Target, the Cupin 2 conserved barrel domain protein from Leptospiraceae: MAAQYYDIQDSRRIFGSEVELMKFLKSLLIKDYKIYEMQNEKGTIVPYHAHAHTETILVLEGVMRLIIEEDIVDIYPGQMVTIQPFAVHMAAFPQESGARFYLLYSERGKQKLFPQQD

Starting binder, a nanobody (VHH): DVQLVESGGGLVQAGGSLGLSCAASGTLSDIFTMGWYRQAPGKQREMVATSNFLGQTKYADSAKGRFTISRDNAKNTVYLQMNSLKPEDTAVYYCNYRRLSIFGPGEDYWGQGTQVTVSS

In silico complex, binder last:
Amino acid sequence: MAAQYYDIQDSRRIFGSEVELMKFLKSLLIKDYKIYEMQNEKGTIVPYHAHAHTETILVLEGVMRLIIEEDIVDIYPGQMVTIQPFAVHMAAFPQESGARFYLLYSERGKQKLFPQQD
Amino acid sequence: DVQLVESGGGLVQAGGSLGLSCAASGTLSDIFTMGWYRQAPGKQREMVATSNFLGQTKYADSAKGRFTISRDNAKNTVYLQMNSLKPEDTAVYYCNYRRLSIFGPGEDYWGQGTQVTVSS
């Protein structure tokens, strides 16, 4: 049962190959999505926040721990989490290597509640 | 399974220019990021510029406006044009190839490095 505030999907189940994932990511750019590759170290905290846009996070390496409303979920490499608008969430990075991930969203307003990290 | 061959380093006077290149070969992926990192003596390796498979580029603040990364996809080669060089740009410059790991072995691959020395 998917939570009201987020969904978790396995990108390898959705996309049959790297080529299919690559085409999907390129298609998002045509639709004016933002795609950022992020790397956060162990112990980094993204504090609680919310925003008006839908946000998808694809974890590439390491583990991202999310607290979304009242749920605690870990996102593993290959998994995507899609966070619904206005869901209150924070992130932590418990593994020694931290995590590397893609951050995907479409700008639909000027609400910038996430830290912008490169 | 990815090999990187760097070239273009050397000695240059402050205010001068250098071009670096890095050719990638081996088992390449469709989702990747290539880039340049540098390490000065006594300092940690730092990102200088990256170019990903989408054509998006990222620059360190110290490089913005002076350095330009570009890529030739047909040759799997990334270039770094460095202009208005300063003594603080002196470092060993490393090419990096980073592949998406979720569909197979994913790892960072590093070149051997090329020395860039900027004299005052």

Structures and outcomes alike are computed: each verdict is a structure prediction model's opinion of the interface, not a laboratory measurement.

## Variant 1: p.Leu54Tyr/p.Arg98Glu

Residues are numbered sequentially along each chain. Each variant is compared with the reference, meaning the best design so far, which is at first the starting nanobody. Its Leu54, in the second binding loop (CDR2), lies against the target's Lys26, Leu29 and Ile35. Its Arg98, in the third loop (CDR3), rests on the target's Arg100, a residue of like charge. The variant puts an aromatic ring at the first position and reverses the charge at the second.

The calculation strongly disfavors the pair, so the reference stays. Neither new side chain gets a trustworthy placement, and the two effects cannot be separated. Tyr is bulkier and more polar than Leu, which may suit this largely nonpolar patch poorly. The contacts don't explain why removing a like-charge pair brings no benefit.

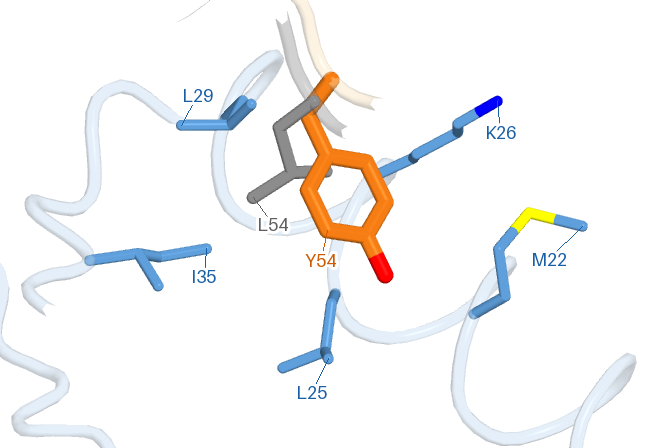
p.Leu54Tyr laid onto the earlier design's pose, with the old side chain gray, the new one orange and target residues Met22, Leu25, Lys26, Leu29 and Ile35 blue. Each close-up shows one of several predicted models, with close polar atoms joined by dashes; some don't hold up in repeat predictions, and the text doesn't count them.

## Variant 2: p.Ile31Glu/p.Leu54Val

Ile31 belongs to the first loop (CDR1) and touches the target's Glu18, Leu21 and Met22. It becomes a charged Glu, while Leu54, still against Lys26, Leu29 and Ile35, is shortened to Val.

Again the verdict is strongly unfavorable, and nothing is carried forward. The model commits to no position for Glu31 or Val54. A likely contributor is Glu31, which would bring a negative charge towards the target's own Glu18 and two nonpolar neighbors.

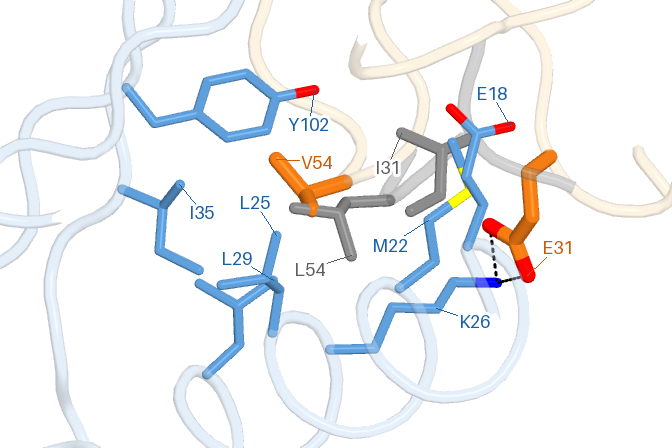
p.Ile31Glu and p.Leu54Val, shown with target residues Glu18, Met22, Leu25, Lys26, Leu29, Ile35 and Tyr102.

## Variant 3: p.Thr33Ser/p.Ile102Leu

Thr33, in CDR1, hydrogen-bonds to the target's Glu37. Ile102, in CDR3, sits among the target's Leu21, Leu58, Leu60 and Gly78. Both changes keep the general character of the side chain: Ser retains the hydroxyl, and Leu is as nonpolar as Ile.

The modelled interaction gets much weaker, and the reference is kept. No reliable contacts can be read for Ser33 or Leu102, so nothing at the interface explains so large a drop from such modest changes.

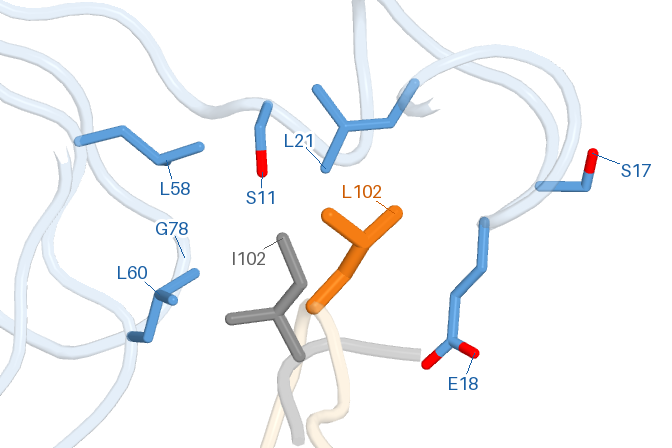
p.Ile102Leu, shown with target residues Ser11, Ser17, Glu18, Leu21, Leu58, Leu60 and Gly78.

## Variant 4: p.Ser29Gly/p.Ile31Leu

Ser29, in CDR1, only grazes the target's Glu18. Ile31 is the residue seen in variant 2, nestled against Glu18, Leu21 and Met22. Here Ser29 loses its side chain, and Ile31 is exchanged for its isomer.

The calculation neither favors nor disfavors this variant, so it is not adopted. Leu31 keeps all three of Ile31's neighbors, and Gly29 has no lasting contact. Elsewhere, the binder's Ile102 gains Ser11, Asp30 loses its backbone hydrogen bond to Glu18, and Phe103 loses Leu21. Leu and Ile are alike in size and polarity, which fits the level result.

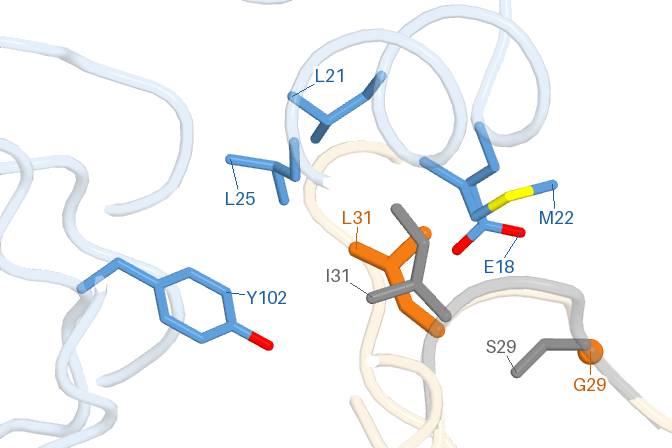
p.Ile31Leu and p.Ser29Gly, shown with target residues Glu18, Leu21, Met22, Leu25 and Tyr102.

## Variant 5: p.Ser29Gly/p.Asp30Pro

Gly29 returns, this time beside a change at Asp30. That CDR1 residue touches the target's Glu18 and Met22 and makes a backbone hydrogen bond to Glu18, but it also holds its negative charge close to that Glu.

This variant is favored by the calculation and becomes the reference. Pro30 lies against Glu18, Val19 and Met22, without the backbone bond. Ile102 and Phe103 shift as they did in variant 4. Relief from the Asp30–Glu18 repulsion is a plausible reason. Gly29 was also present in the level variant 4, which points towards Pro30 without proving it.

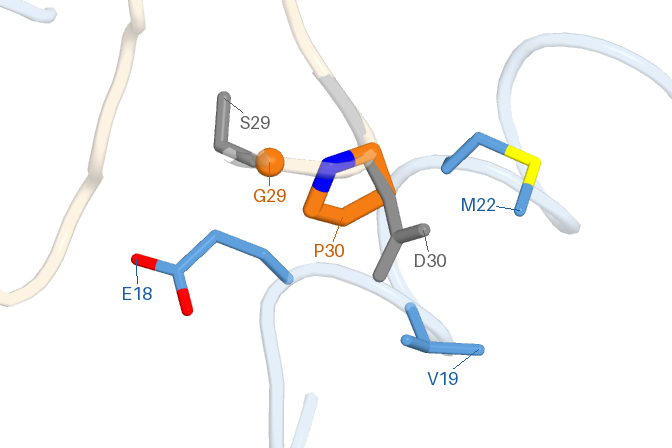
p.Asp30Pro and p.Ser29Gly, shown with target residues Glu18, Val19 and Met22.

## Variant 6: p.Pro30Leu/p.Ser101Thr/p.Pro105Ile

In the new reference, Pro30 contacts Glu18, Val19 and Met22. Two CDR3 residues change with it: Ser101, which now hydrogen-bonds to the target's Glu18, and Pro105, which just brushes Glu61.

The modelled interaction gets weaker, and the reference holds. Leu30 keeps the contacts of Pro30, and both it and Ile31 gain backbone hydrogen bonds to Glu18. Against that, Thr101 and Ile105 have no lasting contact, Leu54 loses Leu25, and Ile102 loses Ser11 and Arg12. The missing Ser101 bond may matter, though three changes came together.

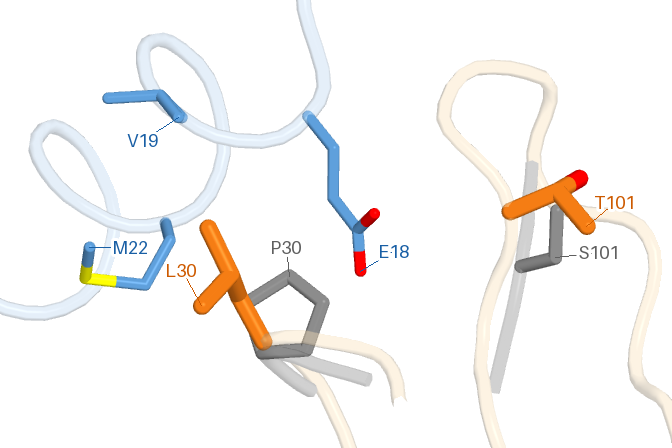
p.Pro30Leu and p.Ser101Thr, shown with target residues Glu18, Val19 and Met22.

## Variant 7: p.Ile31Asn/p.Ser101Lys

Ile31 now touches the target's Leu21 and Met22, and Ser101 hydrogen-bonds to Glu18. One change makes the CDR1 residue polar, and the other gives the CDR3 residue a long, positively charged side chain.

The calculation strongly disfavors the combination, which is dropped. The model cannot settle either residue. Polar Asn is probably a poor match for two nonpolar neighbors, but the share owed to Lys101 is unknown.

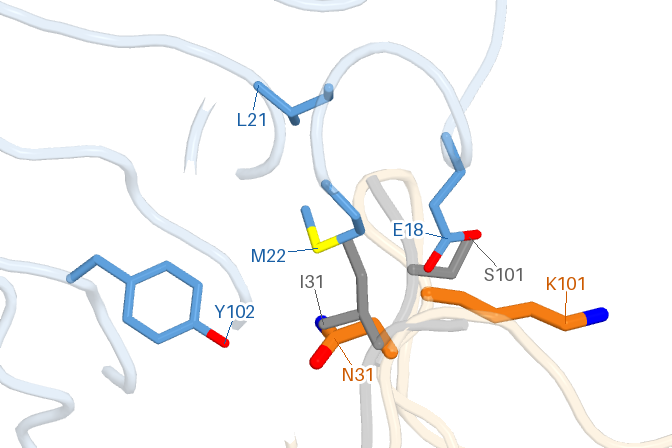
p.Ile31Asn and p.Ser101Lys, shown with target residues Glu18, Leu21, Met22 and Tyr102.

## Variant 8: p.Thr33Val/p.Phe103Tyr

Thr33 hydrogen-bonds to the target's Glu37. Phe103, in CDR3, lies on Arg12, Ser17 and Glu18. The first change removes a hydroxyl, and the second adds one.

The result is disfavored, and the reference does not move. Val33 merely skims Glu37, Tyr103 keeps Arg12 and Glu18 but not Ser17, and Ile102 loses Ser11 and Leu58. Val's side chain cannot hydrogen-bond, so the lost link to Glu37 is one possible cost.

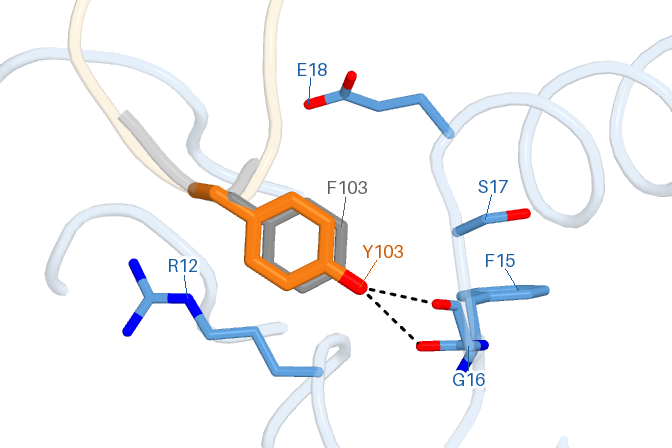
p.Phe103Tyr, shown with target residues Arg12, Phe15, Gly16, Ser17 and Glu18.

## Variant 9: p.Leu54Glu/p.Arg98Tyr

Leu54 sits against the target's Leu25, Lys26, Leu29 and Ile35, and Arg98 still rests on Arg100. The changes place a negative charge at the first position and a neutral aromatic ring at the second.

A strongly unfavorable verdict follows, and the reference remains. Neither residue is placed with confidence. Glu54 would set a charge among three nonpolar side chains, and the nearby Lys26 evidently does not compensate in the model.

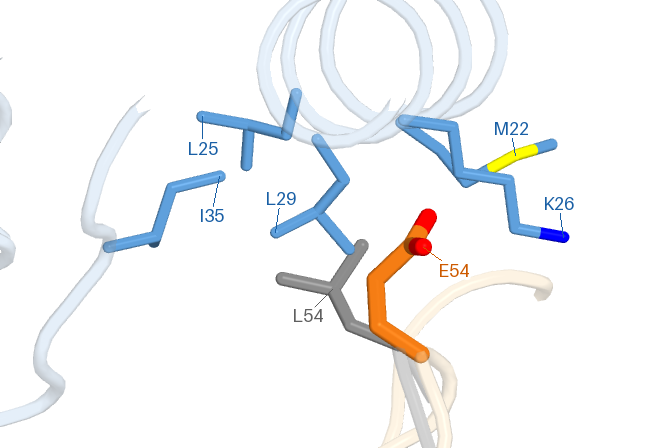
p.Leu54Glu laid onto the earlier design's pose, with target residues Met22, Leu25, Lys26, Leu29 and Ile35.

## Variant 10: p.Ile31Val/p.Ser101Ala

Both positions are familiar: Ile31 against Leu21 and Met22, Ser101 hydrogen-bonded to Glu18. This time each side chain is trimmed slightly.

The calculation disfavors the variant, so it is set aside. Val31 touches Glu18 and Met22, while Ala101 barely meets Leu60. The binder's Phe53 gains the target's Tyr102, Arg99 forms a salt bridge with Glu18, and Ile102 trades Ser11 for Leu60. However, Thr33 loses its bond to Glu37, and Arg98 its contact with Arg100. Ala cannot replace the side-chain hydrogen bond of Ser, which may explain part of the loss.

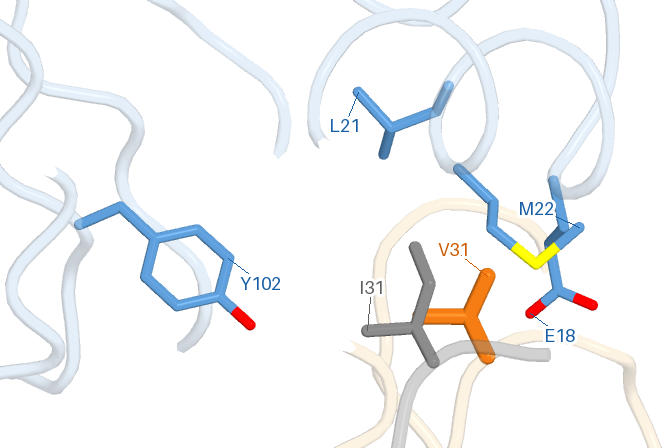
p.Ile31Val, shown with target residues Glu18, Leu21, Met22 and Tyr102.

## Variant 11: p.Pro30Val/p.Phe53Met

Pro30 contacts Glu18, Val19 and Met22. Phe53, in CDR2, covers the target's Met22 and Leu25. Both replacements are nonpolar.

The modelled interaction gets much weaker, and neither change is kept. No dependable pose emerges for Val30 or Met53. Met lacks the aromatic ring of Phe, which may count here, but the pair cannot be untangled.

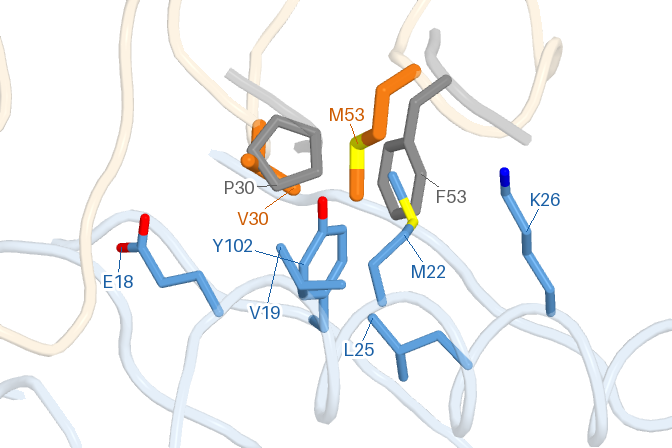
p.Pro30Val and p.Phe53Met, shown with target residues Glu18, Val19, Met22, Leu25, Lys26 and Tyr102.

## Variant 12: p.Ile31Leu/p.Phe103Tyr/p.Pro105Gly

Two changes seen before, at Ile31 (on Leu21 and Met22) and Phe103 (on Arg12, Ser17 and Glu18), now come together. The third removes the side chain of Pro105, which only brushes Glu61.

The calculation favors the trio, and it becomes the reference. Leu31 touches Glu18 and Met22, Tyr103 only Arg12, and Gly105 nothing lasting. Phe53 gains the target's Tyr102. Ile102 gains Glu18 but gives up Ser11, Leu21 and Leu58. These contacts do not clearly account for the improvement.

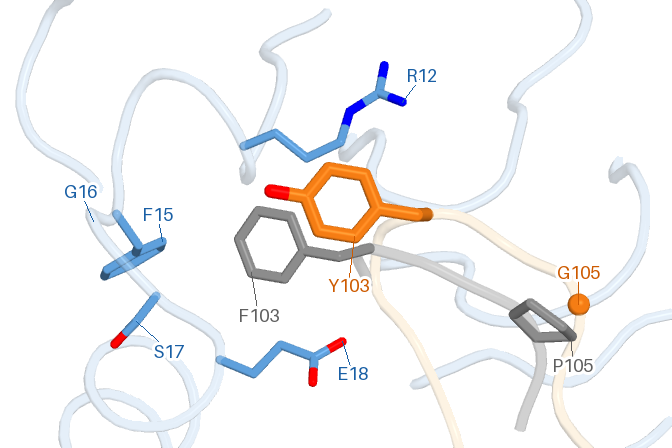
p.Phe103Tyr and p.Pro105Gly, shown with target residues Arg12, Phe15, Gly16, Ser17 and Glu18.

## Variant 13: p.Thr33Val/p.Ile102Tyr

Thr33, hydrogen-bonded to the target's Glu37, is again exchanged for Val, which has no hydroxyl. Ile102, which lies on the target's Arg12 and Glu18 and makes a backbone hydrogen bond to Glu18, becomes a large aromatic residue.

The variant is favored and replaces the reference. Val33 only skims Glu37 and Arg100. Tyr102 reaches Ser11, Arg12, Ser17, Glu18 and Leu21, keeps the backbone bond to Glu18 and adds a backbone-to-backbone one with Gly78. Asn52 also gains contact with Glu37. The broader coverage by Tyr's larger side chain may outweigh the loss at position 33.

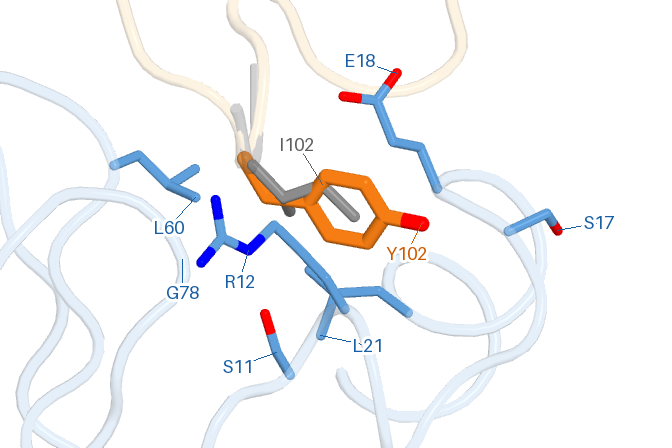
p.Ile102Tyr, shown with target residues Ser11, Arg12, Ser17, Glu18, Leu21, Leu60 and Gly78.

## Variant 14: p.Gln56Ile/p.Tyr103Val

Gln56, in CDR2, uses its side chain to hydrogen-bond to the backbone of the target's Ile35. Tyr103 rests on Arg12. Both become branched, nonpolar residues.

The calculation disfavors this variant, and the reference stands. Ile56 lies against Ile35, Val103 scarcely meets Arg12 and Pro77, and Lys58 gains contact with Glu37. Ile cannot supply the hydrogen bond that Gln made, a likely but unisolated cost.

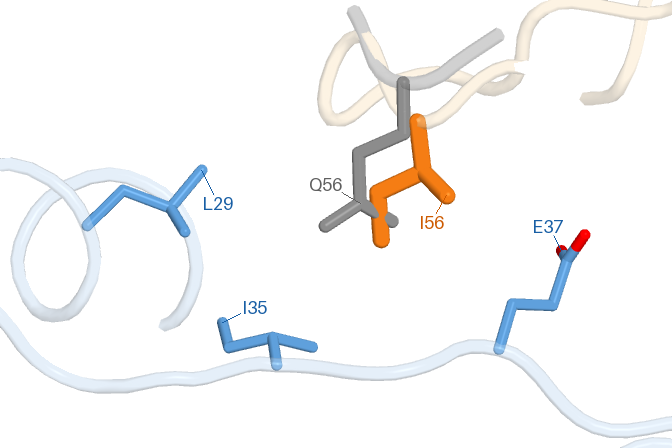
p.Gln56Ile, shown with target residues Leu29, Ile35 and Glu37.

## Variant 15: p.Leu31Gln/p.Tyr102Thr/p.Gly106Tyr

Leu31 touches Glu18 and Met22. Tyr102 spans Ser11 to Leu21 and holds backbone bonds to Glu18 and Gly78. Gly106, late in CDR3, grazes Glu61. They become polar, small and bulky, respectively.

The modelled interaction gets much weaker, so none of this is retained. All three new residues lack a believable placement. Thr is far smaller than Tyr and could not cover the same surface, which may be part of the reason.

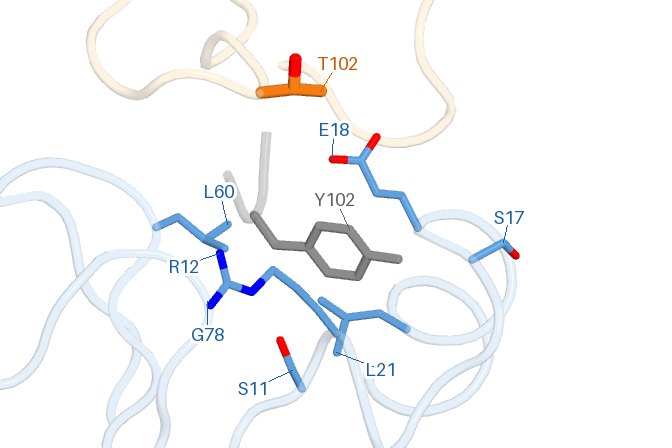
p.Tyr102Thr laid onto the earlier design's pose, with target residues Ser11, Arg12, Ser17, Glu18, Leu21, Leu60 and Gly78.

## Variant 16: p.Gln56Arg/p.Gly104Lys

Gln56 still bonds to the backbone of Ile35, and Gly104, in CDR3, lightly touches the target's Leu60 and Pro77. Each change introduces a long, positively charged side chain.

The pair is strongly disfavored, and the reference is unchanged. The model gives neither residue a secure position. Lys104 would bring charge and bulk towards nonpolar Leu60 and Pro77, a possible problem, but the role of Arg56 remains open.

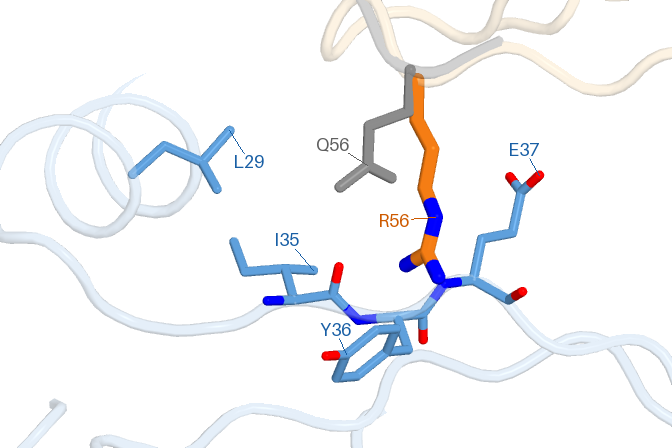
p.Gln56Arg laid onto the earlier design's pose, with target residues Leu29, Ile35, Tyr36 and Glu37.

## Variant 17: p.Phe53Met/p.Leu54Ser/p.Arg98Ala

Phe53 covers Met22, Leu25 and the target's Tyr102. Leu54 sits against Leu25, Lys26, Leu29 and Ile35. Arg98 now forms a salt bridge with Glu61, although Arg100 is still close. All three change at once.

The calculation strongly disfavors the result, and the reference is retained. None of the new side chains is placed reliably. Ser is smaller and more polar than Leu, and Ala cannot form a salt bridge; either loss could contribute.

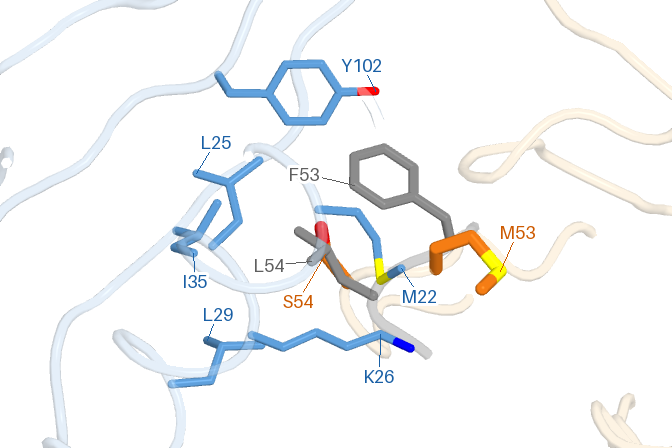
p.Leu54Ser and p.Phe53Met laid onto the earlier design's pose, with target residues Met22, Leu25, Lys26, Leu29, Ile35 and Tyr102.

## The best design

Variant 13 is the overall best, and the calculation strongly favors it over the starting nanobody. It carries p.Ser29Gly/p.Asp30Pro/p.Ile31Leu/p.Thr33Val/p.Ile102Tyr/p.Phe103Tyr/p.Pro105Gly.

Final design: DVQLVESGGGLVQAGGSLGLSCAASGTLGPLFVMGWYRQAPGKQREMVATSNFLGQTKYADSAKGRFTISRDNAKNTVYLQMNSLKPEDTAVYYCNYRRLSYYGGGEDYWGQGTQVTVSS

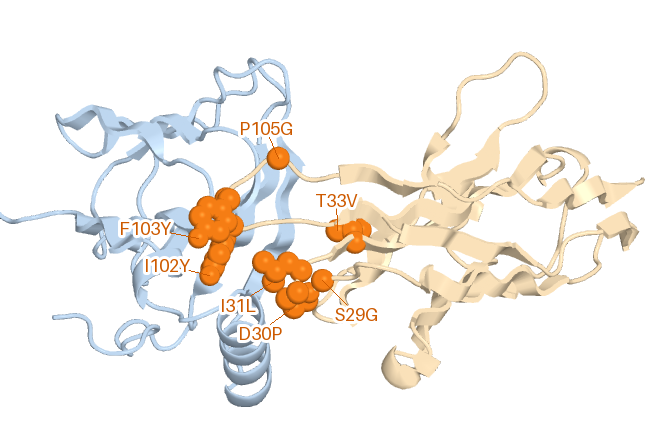
The whole final complex, with the target pale blue, the binder pale orange and the side chains that differ from the start as orange spheres.

## What this target wants from a binder

The predictions favor a nonpolar CDR1 and CDR2 surface against the target's helices. Position 31 wants Leu or Ile; every variant with a polar or charged residue there fares far worse, though always alongside other changes. Pro is the best residue seen at position 30, where avoiding a negative charge near Glu18 makes sense. In CDR2, Phe53 and Leu54 are best left alone, since every variant altering either is strongly disfavored. Gln56 also looks worth keeping for its bond to the backbone of Ile35.

In CDR3, a large aromatic residue at position 102 appears to suit the surface from Ser11 to Leu21. Ser101, hydrogen-bonded to Glu18, has no successful replacement among those tried. Arg98 pairs with Glu61 in the final model, but it was only ever changed together with Leu54, so its own importance is unproven.

Some positions depend on context. Val33 and Tyr103 each appear in both favored and disfavored variants, so neither is good or bad by itself. The predictions advise against putting charge into nonpolar contacts, shrinking the large side chains that cover the helices, or, with less certainty, giving up the hydrogen bonds of Gln56 and Ser101.